Side-chain edits in a nanobody against a META domain-containing protein

A surface that mixes charged, polar and greasy side chains poses a chemical problem: a binder must cover the hydrocarbon without leaving the buried polar groups unpaired. The site studied here, on a META domain-containing protein from Dokdonia sp. Hel1_53, presented that mixture across its strands and loops. All structures and effects on binding were computed, and none was tested by experiment.

Target sequence: MGPRFAGYFTITQLGDKTLMTNRPTFNIDNQLRRIQGFAGCNTYNAAFTEGGGKLEIVAPLATKKACADGMDIEQKFTEALPKVNAFTIEKNILILFDKERNVLLKAKPTDI

Starting nanobody sequence: EVQLVESGGGLVQAGGSLRLSCVASGITISSSFMAWYRQPPGNERDWVATILDDQTAYADSVKGRFTVSRDNAKNTLYLQMNSLEPEDTATYYCWDFGNKIWGQGTLVTVSS

Co-folded model of the target and the binder:
């Protein structure tokens, strides 16, 4: 029985880019099977299904404001969500993978 | 002080329709992520639909049959349920992601 897709995470790497500002977040509620968080500028909410380390993120919705900073990060984050196929959580580091097992993003626990 | 109150549940025959209402007080729903969930007897609470502004998303099991909407003037969220099936029998809950609150639920029973 591996870890459930759950917890509070802040993205530190998106594709090849290390993020220092406007970091997207994952607030993951496994009972509600929902993710919500910051996407770089806007907030978002999405459903997910998971089992055996597989993960599908579906039907994301997001607010539609414009920001001076973070729109490029948000675009890349939003484009990554439908590609997600699997996840791991090891030593509290979340990694999301596409169907070809490429790393899409890495995230650390959100400081509370 | 912040409350969500569901209504409109009842007994209906398969193939029938019902419209559920969720009246909010103490919050303004116009720009919030709002959702309907349902809990079938003896089961966990399942996501049904989410709305943000004019964006909507649906669980596959209800897509094409259910429509979520809202009336901002009445601060009310709706769930129109058409072509009801016995598997739709559940207590339906309104959820606000921003304030993390549930309504009390309204029971829908679909007879075969």
């Amino acid at each position: 029985m591996g870890p459930r897709f759950a917890g509070y995470f802040t993205i530190t790497q998106l594709g090849d880019k290390t993020l220092m500002t406007n970091r997207p977040t994952f607030n993951i509620d496994n009972q509600l099977r929902r993710i919500q968080g910051f996407a770089g500028c806007n907030t978002y909410n999405a459903a997910f299904t998971e089992g055996g380390g597989k993960l599908e993120i579906v039907a994301p919705l997001a607010t539609k404001k414009a920001c001076a900073d973070g729109m490029d990060i948000e675009q890349k984050f939003t484009e990554a969500l439908p590609k997600v196929n699997a996840f791991t959580i090891e030593k509290n580091i979340l990694i999301l993978f596409d169907k070809e097992r490429n790393v899409l993003l890495k995230a650390k626990p959100t400081d509370i | 002080e912040v409350q969500l109150v569901e209504s409109g549940g009842g007994l209906v025959q398969a193939g029938g329709s019902l419209r559920l209402s969720c009246v909010a007080s103490g919050i303004t729903i116009s720009s919030s992520f709002m959702a309907w969930y349902r809990q079938p007897p003896g089961n966990e609470r399942d996501w049904v639909a989410t709305i943000l502004d004019d964006q909507t998303a649906y669980a596959d099991s209800v897509k094409g049959r259910f429509t979520v909407s809202r009336d901002n003037a009445k601060n009310t969220l709706y769930l129109q349920m058409n072509s009801l099936e016995p598997e739709d029998t559940a207590t339906y809950y309104c959820w606000d992601f921003g304030n993390k609150i549930w309504g009390q639920g309204t029971l829908v029973t679909v007879s075969s």

Residues were numbered sequentially along each chain, without an antibody numbering scheme. In the starting model, the binder's CDR2 lay along the target loop from Ala59 to Lys64, and Phe33 of CDR1 reached the neighboring strand. CDR3 and framework aromatics gathered around target Leu32 and Arg34. Each variant was made from the current lead, initially this design, and compared with it.

With T50E in CDR2, computed binding went down. Binder Thr50 had hydrogen-bonded to target Arg34 and touched Leu61. Glutamate could in principle pair with that arginine, but the variant had no reliable pose to show whether it did.

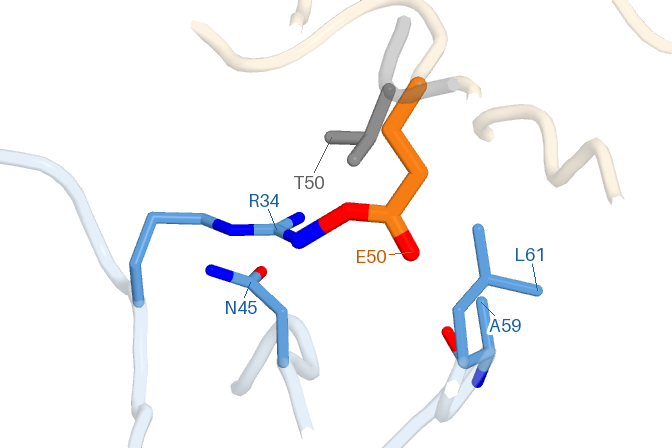
T50E near target Arg34 and Leu61, with the old side chain gray, the new one orange and target residues blue. Here and below, any dashes link polar atoms that lie close in one sampled model; the text follows the consensus of the predictions, so the two can differ.

F97L in CDR3 was inferior by the score. The binder's phenyl ring had rested against target Arg34, Gln36 and Asn45. Leucine offers less surface and may have covered less of this patch, although its placement was uncertain.

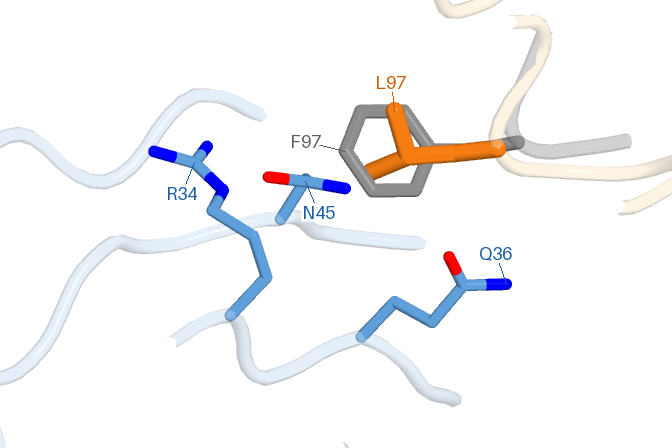
F97L, laid onto the earlier pose, with target Arg34, Gln36 and Asn45.

The predicted effect of F33T in CDR1 was negative. Binder Phe33 had spanned target Thr43, Tyr44, Asn45 and Leu61. No dependable pose emerged, but a short threonine probably could not bridge strand and loop in the same way.

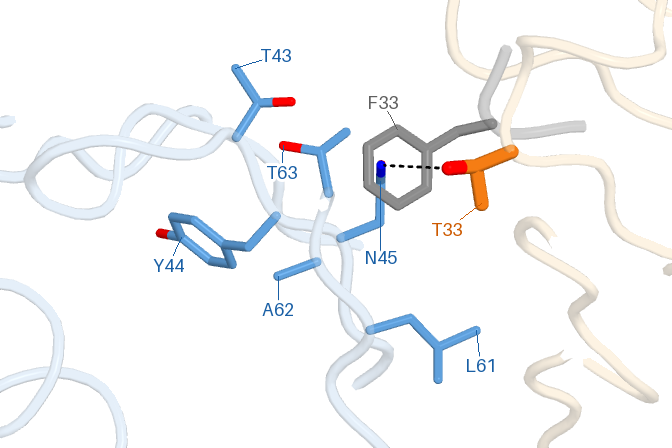
F33T with target Thr43, Tyr44, Asn45 and Leu61.

Combining T50E with F97Y lowered computed binding. Both edited positions had contacted target Arg34, and the variant added a charge at one and a hydroxyl at the other. The complex was too uncertain to separate their effects.

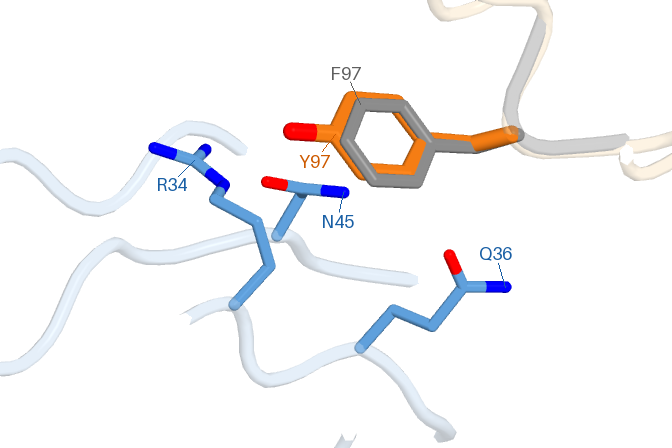
F97Y, laid onto the earlier pose, with target Arg34, Gln36 and Asn45.

L52I in CDR2 scored as inferior. Binder Leu52 had nestled against target Ala62 and Thr63. Isoleucine is equally large but branches nearer the backbone, so shape was a plausible cause, though the model gave no trustworthy contacts.

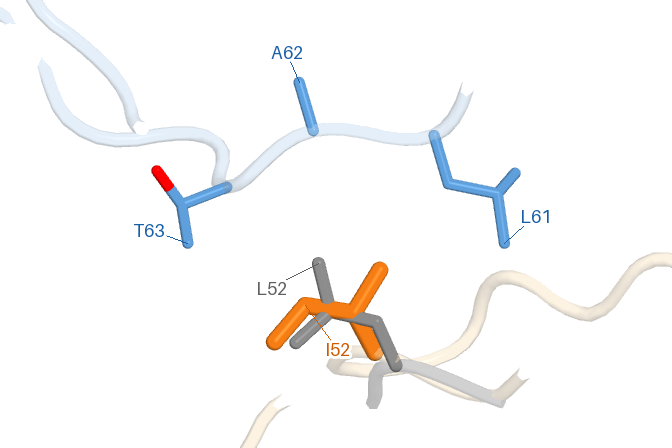
L52I with target Leu61, Ala62 and Thr63.

F97W had a negative predicted effect. The larger indole may have fitted poorly where the binder's phenyl ring met target Arg34, Gln36 and Asn45, but the pose was unresolved. The starting design was still the current lead.

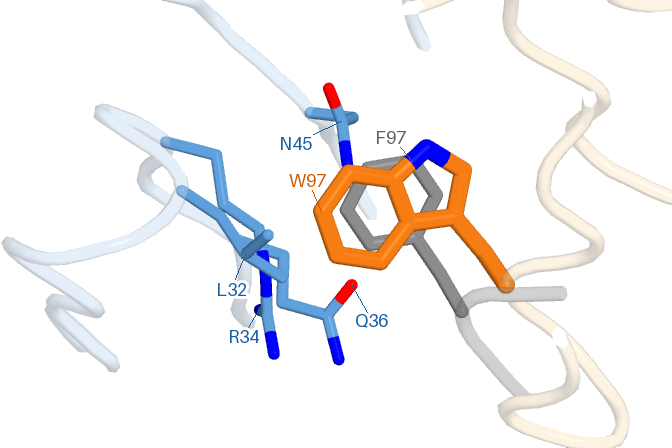
F97W with target Leu32, Arg34, Gln36 and Asn45.

With A57Q in CDR2, computed binding went up. Binder Ala57 had made only nonpolar contact with target Ala59 and Leu61. Glutamine kept the Leu61 contact and hydrogen-bonded to the Ala59 backbone. That bond apparently outweighed the loss of binder Tyr37's contact with target Arg34 and of the salt bridge from binder Asp54 to target Lys64. This variant became the current lead.

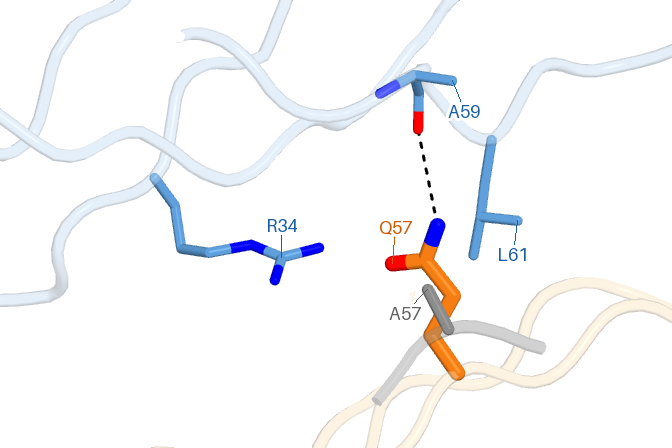
A57Q with target Arg34, Ala59 and Leu61.

F33H with Q57K was far inferior by the score. The pair replaced the binder's ring against target Tyr44 and Leu61 with a smaller, polar one, and exchanged the amide bonded to the Ala59 backbone for a cation. Either could have been costly, and no credible pose distinguished them.

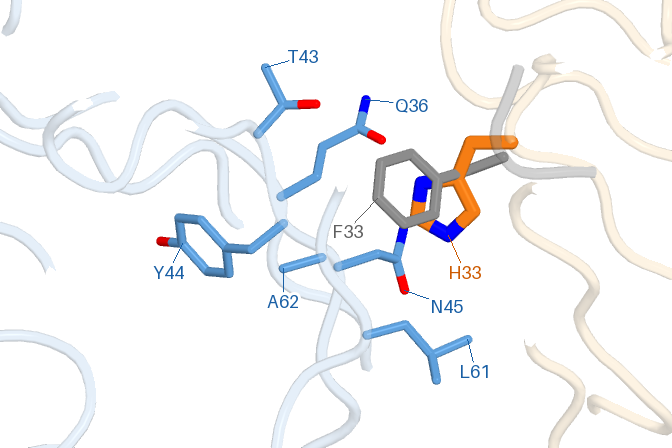
F33H, laid onto the earlier pose, with target Thr43, Tyr44, Asn45 and Leu61.

Q55E with F97Y sent computed binding sharply down. Binder Gln55 in CDR2 had touched target Leu61 and Lys64 and hydrogen-bonded to the Ala62 backbone. Glutamate cannot normally donate such a bond, which may have mattered despite the nearby lysine. With no settled pose and position 97 also changed, the cause remained open.

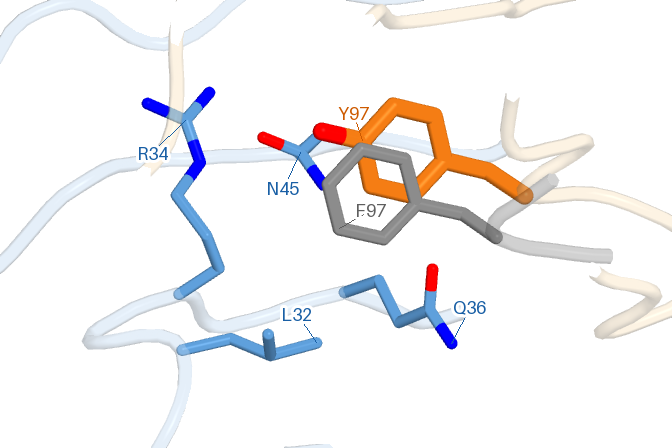
F97Y with target Leu32, Arg34, Gln36 and Asn45.

The predicted effect of S32D in CDR1 was essentially neutral. Neither serine nor aspartate at this binder position held a lasting contact with the target, and the edit was not kept.

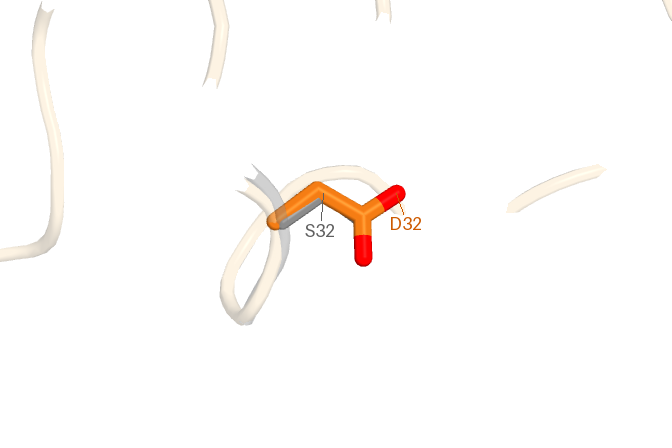
S32D, with no target residue close enough to be drawn.

T50D had a strongly negative predicted effect. In the current lead, binder Thr50 touched target Leu61. Aspartate may have placed a charge beside that leucine without pairing well with Arg34, but its position could not be established.

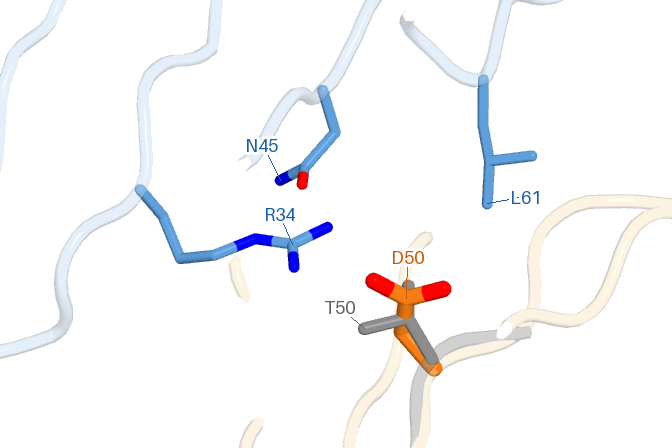
T50D, laid onto the earlier pose, with target Arg34, Asn45 and Leu61.

W95I with F97L, both in CDR3, was superior by the score. Binder Ile95 gave up the tryptophan's contact with target Leu32, and Leu97 kept only Arg34 of the phenylalanine's partners. Polar contacts appeared in the framework, however: binder Tyr37 hydrogen-bonded to target Arg34, while binder Glu44 formed a salt bridge with target Arg33 and binder Arg45 made a backbone hydrogen bond to it. The smaller side chains may have let the framework settle closer. F97L alone had been unfavorable in the starting design and W95I was never isolated, so the gain was assigned to the pair, which was carried forward.

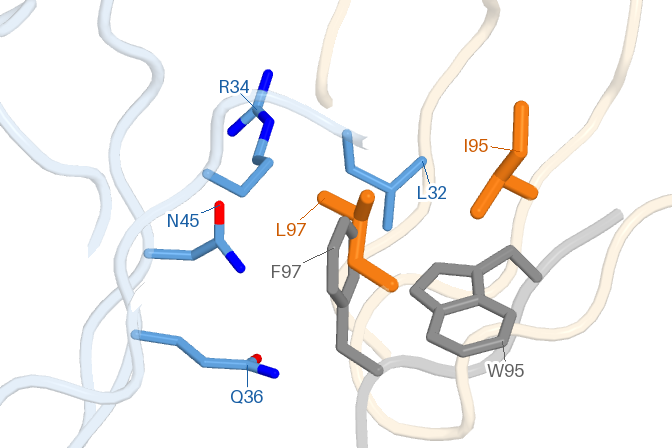
W95I and F97L with target Leu32, Arg34, Gln36 and Asn45.

Computed binding went down with L97F and K100R in CDR3. Binder Phe97 added contacts with target Leu32 and Asn45 and a backbone hydrogen bond to Gln36. Binder Arg100 retained the lysine's salt bridge to target Asp29 but lost its close packing there. Salt bridges from binder Glu44 to target Arg33 and from binder Asp54 to target Lys64, both present in the current lead, disappeared. Those losses may have outweighed the local gains.

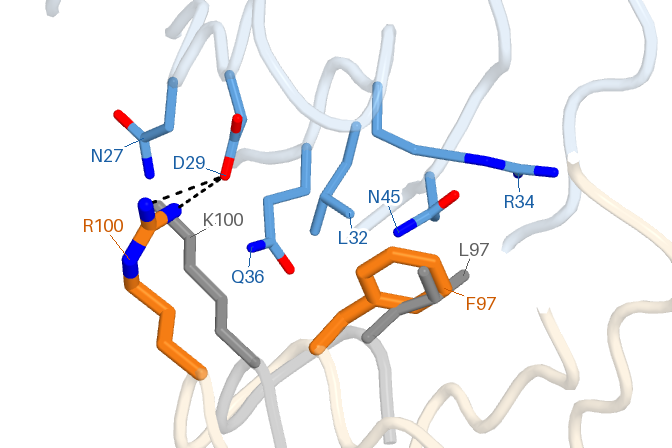
L97F and K100R with target Asp29, Leu32, Arg34, Gln36 and Asn45.

T50E, now made alongside Gln57, Ile95 and Leu97 in the binder, had a positive predicted effect. Glutamate turned the threonine's hydrogen bond with target Arg34 into a salt bridge and kept the Leu61 contact. Binder Phe33 also reached target Ala62, and binder Ile95 met target Leu32. Because the same edit had been unfavorable at the start, the intervening edits probably allowed the charges to align. This variant became the current lead.

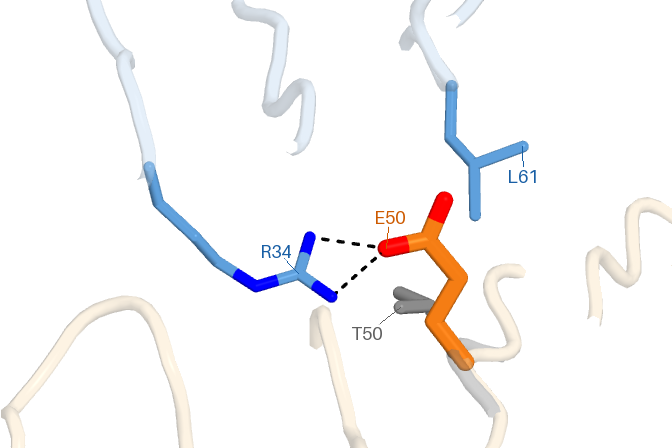
T50E with target Arg34 and Leu61.

L97F alone was much inferior by the score. Binder Leu97 had been touching target Arg34 and Asn45, whereas the ring contacted Leu32 and Arg34. Binder Phe33 also lost target Tyr44, Ala62 and Thr63, suggesting that extra bulk in this background shifted the nanobody away from the strand and loop.

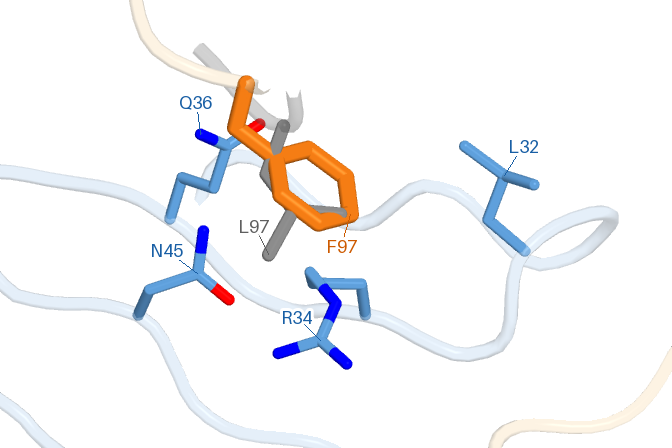
L97F with target Leu32, Arg34, Gln36 and Asn45.

S32H in CDR1 with G98T in CDR3 raised computed binding, and both edits were kept. Binder Gly98 had only grazed target Gln36, and neither new side chain made a persistent target contact. Binder Glu50 did fit more closely against target Arg34, but the contacts did not otherwise explain the gain or single out either edit.

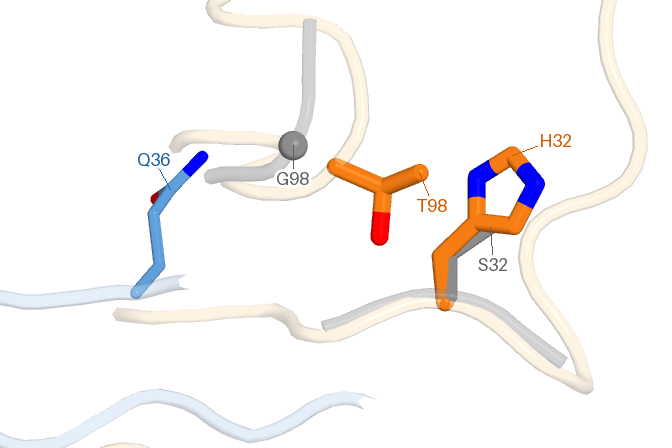
S32H and G98T with target Gln36.

This last variant was the best overall. It carried S32H, T50E, A57Q, W95I, F97L and G98T, had a confidently modeled interface, and was far superior to the start in predicted binding.

Final nanobody sequence: EVQLVESGGGLVQAGGSLRLSCVASGITISSHFMAWYRQPPGNERDWVAEILDDQTQYADSVKGRFTVSRDNAKNTLYLQMNSLEPEDTATYYCIDLTNKIWGQGTLVTVSS

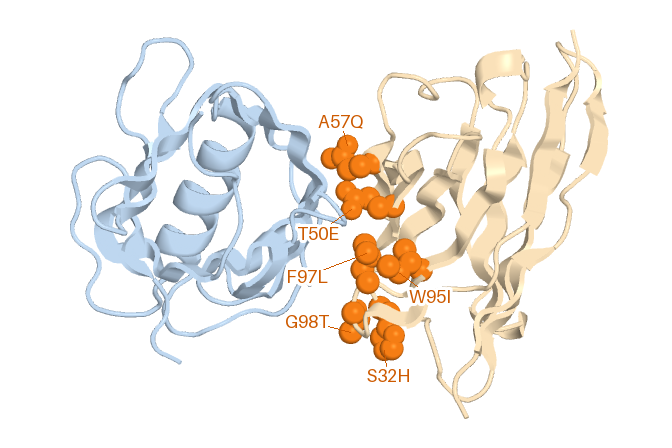
The final complex, with the target pale blue, the binder pale orange and side chains that differ from the start as orange spheres.

For this target, the predictions favored a binder that surrounded Leu61 and gripped the backbone of its loop, using phenylalanine at binder position 33, leucine at 52 and glutamines at 55 and 57. They favored smaller aliphatic residues at 95 and 97 together and, in that setting, glutamate at 50 to pair with target Arg34. In the final model, binder Tyr37, Ile95 and Trp102 covered target Leu32, while binder Asp46 and Lys100 paired with target Arg33 and Asp29, respectively. Binder His32 and Thr98 were favored as a pair, without a clear role in contact.

The predictions argued against small or polar replacements at binder position 33, isoleucine at 52, tyrosine or tryptophan at 97, and phenylalanine at 97 once 95 was isoleucine. They also disfavored an acid at 50 in designs that still had the original CDR3 aromatics. Charges at 55 and 57 were unfavorable, but were examined only alongside other edits.